Target, Mini-ribonuclease 3 from Eubacteriales: MFEAMEKAFQIGEVNVALYSPLTLAYIGDCVYELIIRTNLVTRGNAPVNKLNKKASNLAKASTQARIIESIMDMLSEDEEAAYKRGRNAHSCTKAKNASTSDYRKATGFEALIGYLYLQKKFDRIMELVKKGFQEEHIS

Starting antibody Fv: VH: QVQLVQSGAEVKKPGASVKVSCKAFGYTLDKYRLHWVRQAPGQGLEWVGWIRPASGRTKYAQKFQGRVTMTRDTSISTAYMELSRLRSDDTAVYYCAREDFKSPYDIADVWGQGTMVTVSS VL: DIQMTQSPSSVSASVGDRVTIACRASQDIFKFLNWYQQRPGKAPQLLIYAAKHLQSGVPSRFSGSGSGTDFTLTINSLQPEDFATYYCQQGLSSPYTFGGGTKLEIK

Predicted structure:
């Protein structure tokens, strides 16, 4: 799909170093959602209400936070940096409660995915997401 | 009160191994990453690696890869760092330090008292 | 690996003085810079995180600034208990490297 978009829209080379972590999280959110929905839809035709509920549970901040925590040891130096920049994009201070902490980690996870996506590291994204799903016992 | 208590000083010969322990008091060991940092006499601080006690997962500085092993026994709230094939330049104080993962910057908020490891022929 | 360079390596100062310690990273570490204080024979203690945020219990005479590659620790109105060695550390990515240290000595 990325190559098709490059041809159709005349997309040039992207330098991810120039991108803010919030911009990376912006596109990473969509990429992660696409992975989730592809997995749900390809397992069978189901009512959209049931698909939406399952997708929402997989995409919510608390689930993303647990996933990124479980794969932290796998991250390379630059991947860890991308995650941390996204995690800290809104605030540098200690979180007030668990929901704020989860939201920040989720933003970091999405920034990591966006960072890899714009570099066309699709296999790496799948490796990380698959490992995170295994650790969360998501089939 | 939260505290990390390390094992006593060790004297070793080159080629031997050393295993330093770090016992946690006042908190649940498996909820926080634990870092190991060393300091050669009169020198600065050097990061060795971390362990996540809940899973046993580790990450080591490249310099120590293949010589260091970090483990834990959560039933006794204790973490370990083992360094093998010791050399004289491994002579240092070895610290364990707890990461405050509520902090957005992976900071070490509680430190052990340090363990002196001396490597001499 | 990200290299951290501190200057000066030592400084002599009097009680009441203002002291500034510099730290430089070999690459952009944004605001992922921590400062530690180490008194002789003691373990390091966290002083400042995220370049400028004081750890709980740290006196307001300590301040930090900077982002990117250049960072500064400032101690206003130096007190006797401030004579120690100070280390910066990058917290962006492992290995979490430290600066070489700055020893603050009483004049």
């Amino acid at each position: 799909m990325f190559e098709a978009m490059e041809k159709a829209f005349q997309i040039g080379e992207v330098n991810v170093a120039l991108y803010s972590p919030l911009t990376l999280a912006y596109i990473g959110d969509c990429v992660y959602e696409l992975i989730i929905r592809t997995n749900l839809v390809t397992r069978g035709n189901a009512p959209v209400n049931k698909l939406n509920k399952k997708a929402s549970n997989l995409a919510k901040a608390s689930t993303q936070a647990r996933i990124i925590e479980s794969i932290m040891d796998m991250l390379s130096e630059d991947e860890e940096a991308a995650y941390k920049r996204g995690r800290n994009a809104h605030s540098c201070t200690k979180a007030k409660n668990a929901s704020t902490s989860d939201y920040r980690k989720a933003t970091g996870f999405e920034a990591l995915i966006g960072y890899l996506y714009l570099q066309k590291k699709f296999d790496r994204i799948m490796e990380l997401v698959k490992k995170g799903f295994q650790e969360e016992h998501i089939s | 009160q939260v505290q990390l208590v390390q094992s006593g000083a060790e004297v070793k010969k080159p080629g031997a191994s050393v295993k330093v322990s770090c016992k946690a008091f006042g908190y649940t060991l498996d909820k926080y990453r634990l870092h190991w940092v060393r300091q050669a006499p009169g020198q600065g601080l050097e990061w060795v690696g971390w362990i996540r006690p809940a899973s046993g997962r580790t990450k080591y500085a490249q310099k120590f890869q293949g010589r260091v092993t970090m483990t834990r026994d959560t039933s006794i709230s204790t973490a370990y760092m083992e360094l093998s094939r010791l050399r004289s330049d491994d002579t240092a104080v070895y610290y364990c330090a707890r990461e405050d993962f509520k902090s957005p910057y992976d900071i070490a908020d509680v430190w052990g008292q340090g363990t002196m490891v001396t490597v001499s022929s | 690996d990200i290299q951290m360079t501190q200057s000066p390596s030592s400084v002599s100062a009097s009680v009441g003085d203002r002291v500034t310690i510099a730290c430089r990273a070999s690459q952009d570490i944004f605001k992922f810079l921590n400062w530690y204080q180490q008194r002789p024979g003691k373990a390091p203690q966290l002083l400042i995180y995220a370049a400028k945020h004081l750890q709980s219990g740290v006196p307001s005479r300590f301040s930090g600034s900077g982002s990117g590659t250049d960072f500064t620790l400032t101690i206003n109105s130096l007190q006797p208990e401030d004579f120690a060695t100070y280390y910066c550390q990058q917290g962006l990515s492992s290995p979490y490297t430290f600066g070489g240290g700055t020893k603050l000595e009483i004049k």

The largely helical target site has an acidic stretch (E69, D73, E77, E80) and a basic one (K84, R85, R87). Numbering runs sequentially along each chain. All structures and binding outcomes here are computed, not measured.

## Mutant 1

Problem: Light-chain Y49 grazes target C92, T93 and K94, while light-chain Y96 hydrogen-bonds to target E80 and K84. Does Y49V/Y96R improve predicted binding?

Solution: No, it makes predicted binding much worse. No reliable pose emerges. Arginine may be repelled by target K84, though either replacement could be responsible.

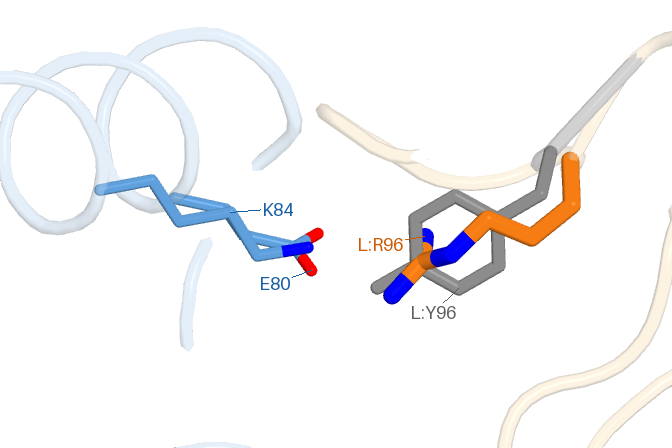
Light-chain Y96R overlaid on the earlier pose near target E80 and K84, with the old side chain gray, the new one orange and target residues blue. These views use one predicted model apiece and draw its polar contacts as dashes; the text follows the consensus of the predictions, so the two can differ.

## Mutant 2

Problem: Heavy-chain D106 forms salt bridges with target K84 and R87, and light-chain F30 rests against target R85. Does D106N/F30E do anything to modelled binding?

Solution: Yes, it greatly weakens modelled binding, leaving the pose uncertain. Neutral asparagine cannot keep the salt bridges, a plausible cost, but F30E may contribute.

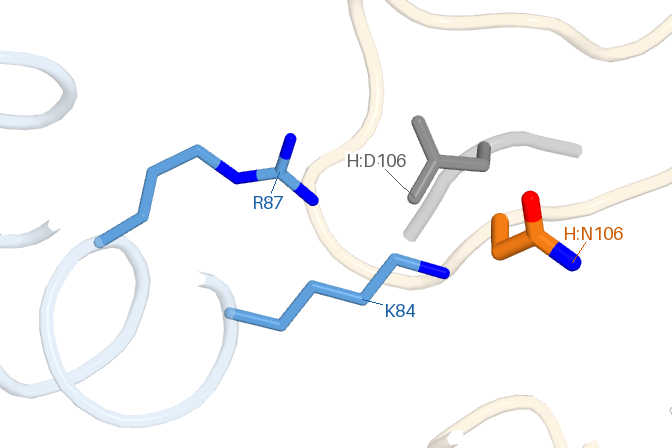
Heavy-chain D106N with target K84 and R87.

## Mutant 3

Problem: Light-chain F30 and L92 lie against target R85 and A81, respectively. Is F30Y/L92H likely to strengthen binding?

Solution: No, it is predicted to weaken it sharply. The antibody cannot be placed with confidence. Polar histidine may suit the small, nonpolar target A81 less well than leucine does.

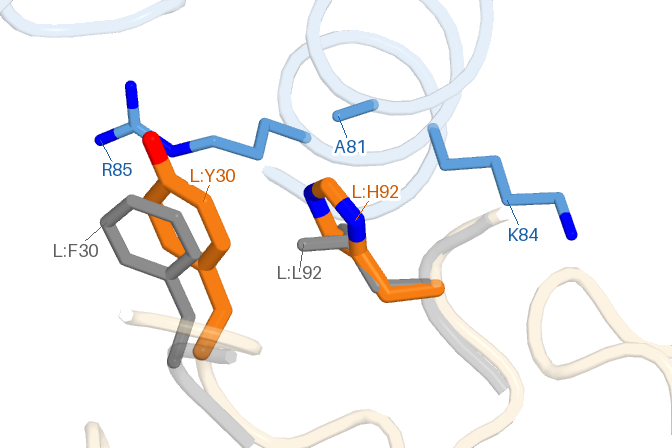
Light-chain F30Y/L92H overlaid on the earlier pose, with target A81, K84 and R85.

## Mutant 4

Problem: Heavy-chain L29 has no lasting target contact, and heavy-chain R52 forms a salt bridge with target E69. Is L29F/R52N expected to enhance or reduce affinity?

Solution: It is expected to enhance it, and becomes the running best. N52 touches and hydrogen-bonds to target D73, while F29 stays off the interface. A smaller, neutral residue may fit position 52 better, although an indirect effect of F29 is possible.

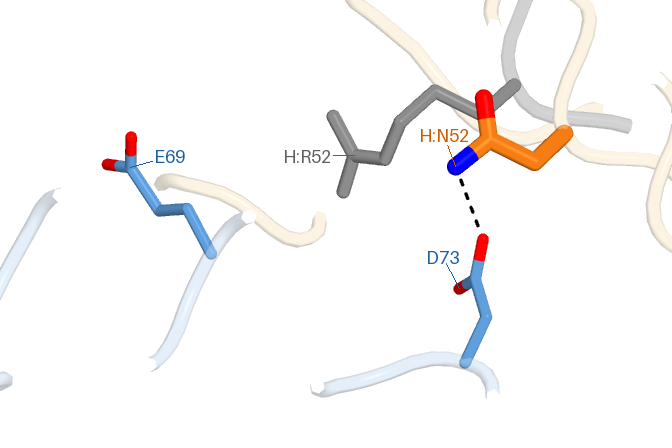
Heavy-chain R52N with target E69 and D73.

## Mutant 5

Problem: Heavy-chain S103 brushes target R87. Its neighbor P104 touches target R104 and hydrogen-bonds through its backbone to target R87 and N88. Does S103P/P104G improve predicted binding?

Solution: No, the prediction is roughly neutral, so the running best stands. G104 keeps the backbone bonds, and the P103 backbone bonds to target R104. The pose shifts, and new heavy-chain R57 contacts may offset those lost at target D73.

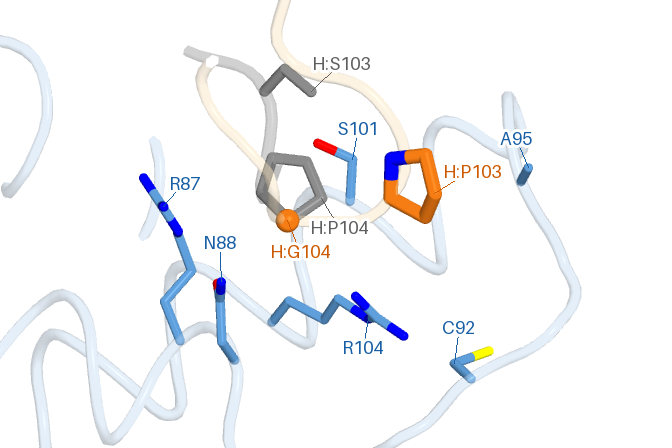
Heavy-chain S103P/P104G with target R87, N88 and R104.

## Mutant 6

Problem: Heavy-chain F101 skims target M72 and R87, and light-chain L92 sits against target A81. Does F101P/L92K affect modelled binding at all?

Solution: Yes, modelled binding is far weaker, with no dependable pose. Proline may distort the third heavy-chain binding loop, or lysine may be unwelcome near target K84 and R85.

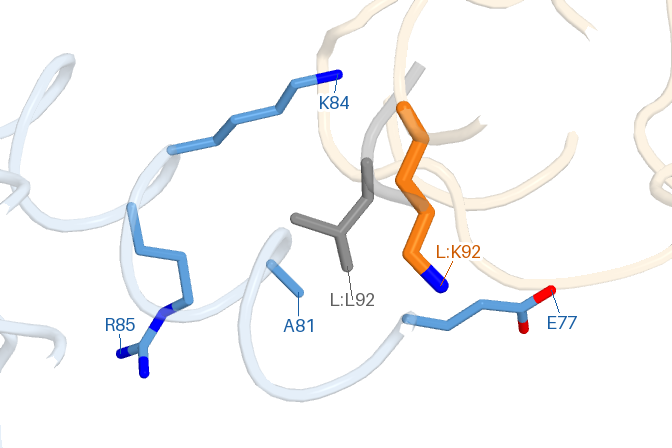
Light-chain L92K with target E77, A81, K84 and R85.

## Mutant 7

Problem: Heavy-chain F101 lightly contacts target M72 and R87, and light-chain F30 leans on target R85. Is F101Y/F30Y likely to strengthen binding?

Solution: No, it is predicted to be neutral and is not kept. Y101 makes no steady contact, and Y30 still meets target R85. This tolerance points to light-chain L92H as the likelier trouble in mutant 3.

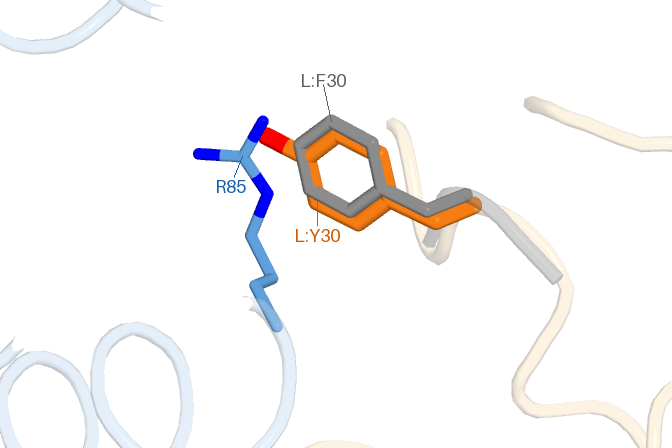
Light-chain F30Y with target R85.

## Mutant 8

Problem: Heavy-chain N52 touches and hydrogen-bonds to target D73. Is N52S expected to enhance or reduce affinity?

Solution: It is expected to do neither, so N52 stays. S52 and heavy-chain S55 both hydrogen-bond to target D73, while light-chain bonds to target E80 are lost. Either small polar residue seems adequate here.

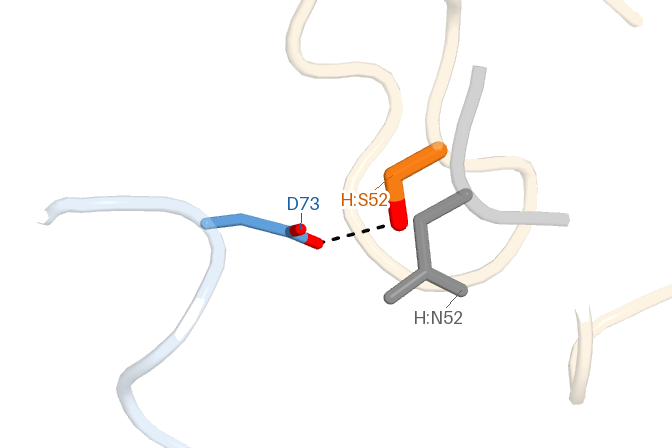
Heavy-chain N52S with target D73.

## Mutant 9

Problem: Light-chain F32 nestles against target K84, R85 and N88. Does F32Y improve predicted binding?

Solution: No, it makes predicted binding far worse. Y32 still touches target R85 and N88, but trades packing against K84 for a hydrogen bond to its backbone. The added hydroxyl may displace a snug ring, or cost more to bury than the bond repays.

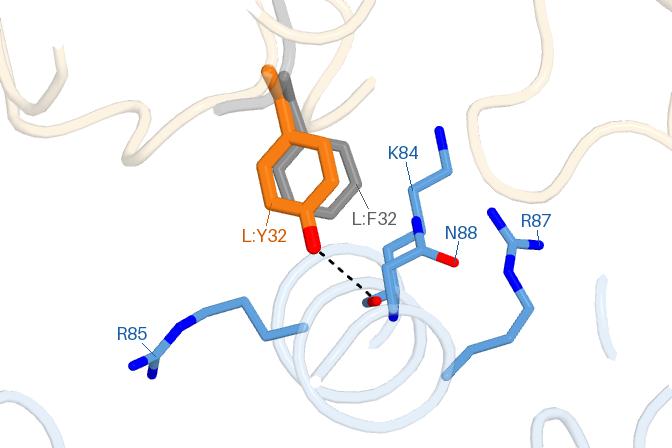
Light-chain F32Y with target K84, R85, R87 and N88.

## Mutant 10

Problem: Heavy-chain P104 contacts target R104, and its backbone bonds to target R87 and N88. Does P104V do anything to modelled binding?

Solution: Yes, it strengthens modelled binding and joins the running best. V104 keeps the backbone bonds and fits against target R87, R104 and K105. Its branched side chain probably covers the hydrocarbon stems of these basic residues better.

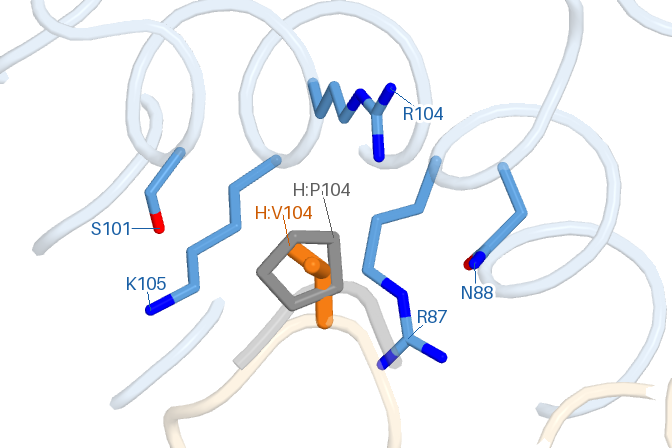
Heavy-chain P104V with target R87, N88, R104 and K105.

## Mutant 11

Problem: Light-chain F30 touches target R85, and the light-chain S94 backbone hydrogen-bonds to target E80. Is F30W/S94H likely to strengthen binding?

Solution: No, it is predicted to weaken it greatly. W30 still meets target R85, but H94 bonds to target E77 instead, and heavy-chain K59 releases the backbone of target L75. Bulk at 94 may upset this polar network, though tryptophan could share the blame.

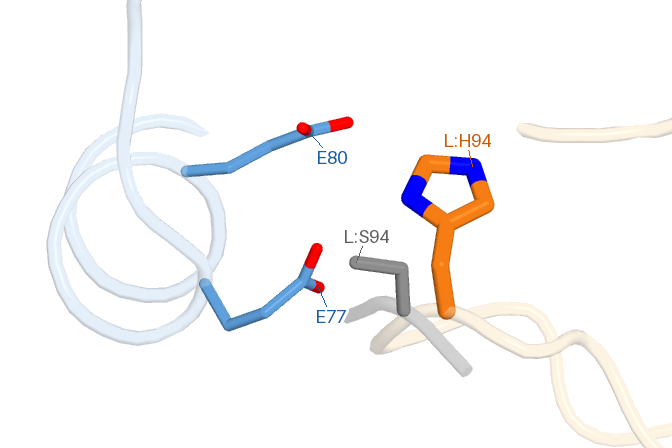
Light-chain S94H with target E77 and E80.

## Mutant 12

Problem: Heavy-chain R33 forms a salt bridge with target D73, and heavy-chain K59 hydrogen-bonds to the backbone of target L75. Is R33N/K59V expected to enhance or reduce affinity?

Solution: It is expected to reduce it severely, and no trustworthy pose results. Removing both positive charges probably spoils the match to the acidic stretch.

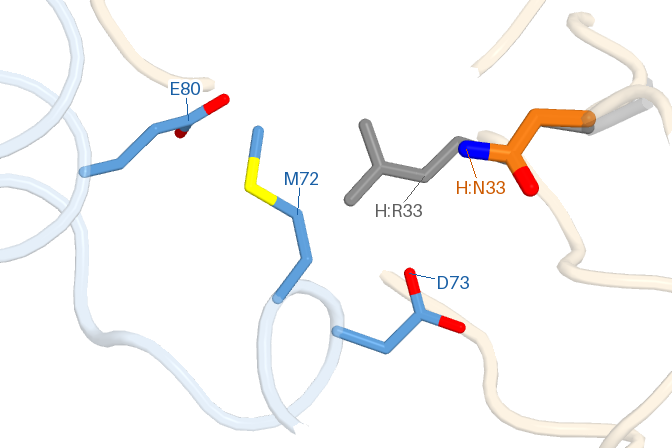
Heavy-chain R33N overlaid on the earlier pose, with target M72, D73 and E80.

## Mutant 13

Problem: Light-chain F30 rests on target R85, and the light-chain G91 backbone hydrogen-bonds to target K84. Does F30M/G91D improve predicted binding?

Solution: Yes, predicted binding improves, giving a new running best. Both contacts persist, and target R85 gains light-chain D28 and L92 as partners while losing F32. Flexible methionine may let R85 settle, or aspartate may complement the basic stretch, although D91 shows no salt bridge.

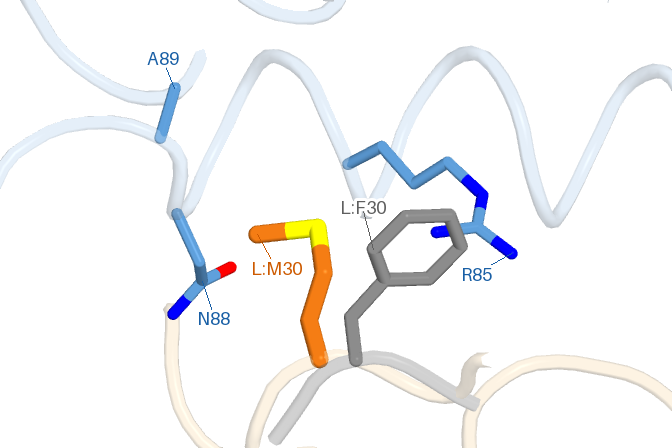
Light-chain F30M with target R85, N88 and A89.

## Mutant 14

Problem: Light-chain S94 bonds through its backbone to target E80, which light-chain Y96 also touches and hydrogen-bonds to. Does S94R/Y96N affect modelled binding at all?

Solution: Yes, it weakens modelled binding. R94 forms a salt bridge with target E80 but sits near the like-charged K84, and N96 loses steady contact. Repulsion and the missing tyrosine may outweigh the new bridge.

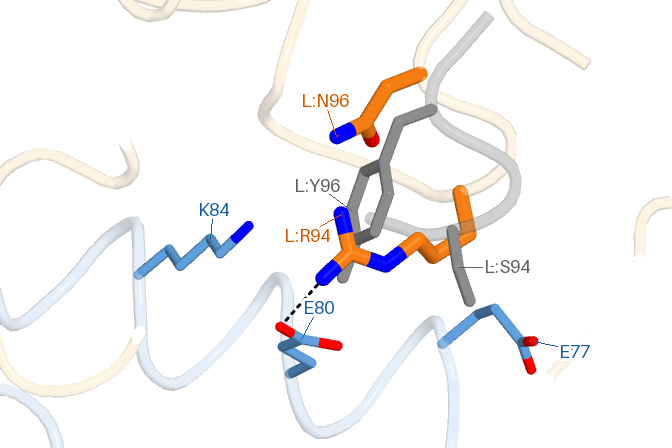
Light-chain S94R/Y96N with target E77, E80 and K84.

## Mutant 15

Problem: Heavy-chain V104 fits against target R87, R104 and K105, and the light-chain S94 backbone bonds to target E80. Is V104D/S94Y likely to strengthen binding?

Solution: No, binding is predicted to be much weaker. D104 gains a salt bridge to target R104 but leaves K105. Y94 hydrogen-bonds to target E80, while light-chain Y96 stops doing so. Partly burying a charge or crowding position 94 could explain the loss.

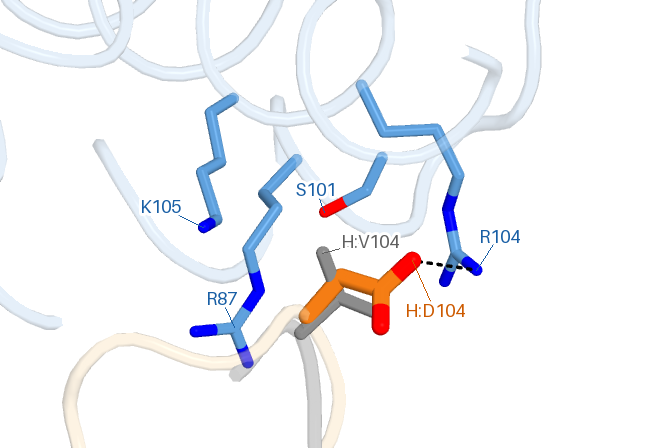
Heavy-chain V104D with target R87, S101, R104 and K105.

## What the target wants

The overall best is mutant 13, carrying heavy-chain L29F/R52N/P104V and light-chain F30M/G91D. It is predicted to bind far better than the start.

Its sequence: VH: QVQLVQSGAEVKKPGASVKVSCKAFGYTFDKYRLHWVRQAPGQGLEWVGWINPASGRTKYAQKFQGRVTMTRDTSISTAYMELSRLRSDDTAVYYCAREDFKSVYDIADVWGQGTMVTVSS VL: DIQMTQSPSSVSASVGDRVTIACRASQDIMKFLNWYQQRPGKAPQLLIYAAKHLQSGVPSRFSGSGSGTDFTLTINSLQPEDFATYYCQQDLSSPYTFGGGTKLEIK

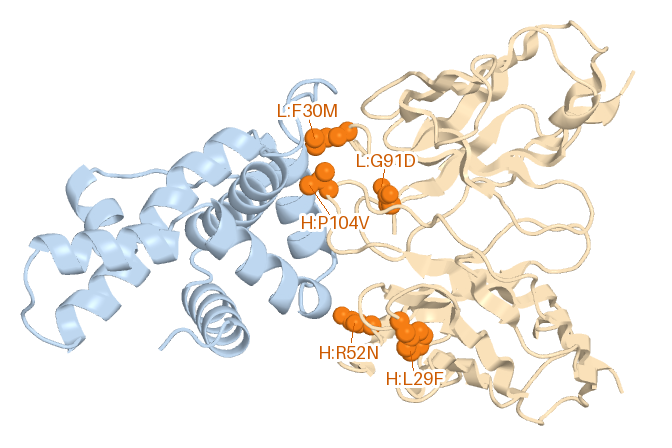
The final complex, with the target pale blue, the binder pale orange and side chains that differ from the start as orange spheres.

Along the target's basic surface, the predictions favor nonpolar packing supported by negative charge. That means valine at heavy-chain 104, phenylalanine at light-chain 32, leucine at light-chain 92, and heavy-chain D106 bridging target K84 and R87. Light-chain M30 and D91 are favored as a pair.

Along the acidic stretch, they favor positive heavy-chain R33 and K59, a small polar residue at heavy-chain 52 facing target D73, and light-chain S94 and Y96 facing target E80.

They disfavor tyrosine at light-chain 32. Paired replacements also argue, less directly, against bulk at light-chain 94, histidine or lysine at light-chain 92, and aspartate at heavy-chain 104. A new hydrogen bond or salt bridge does not by itself ensure better predicted binding.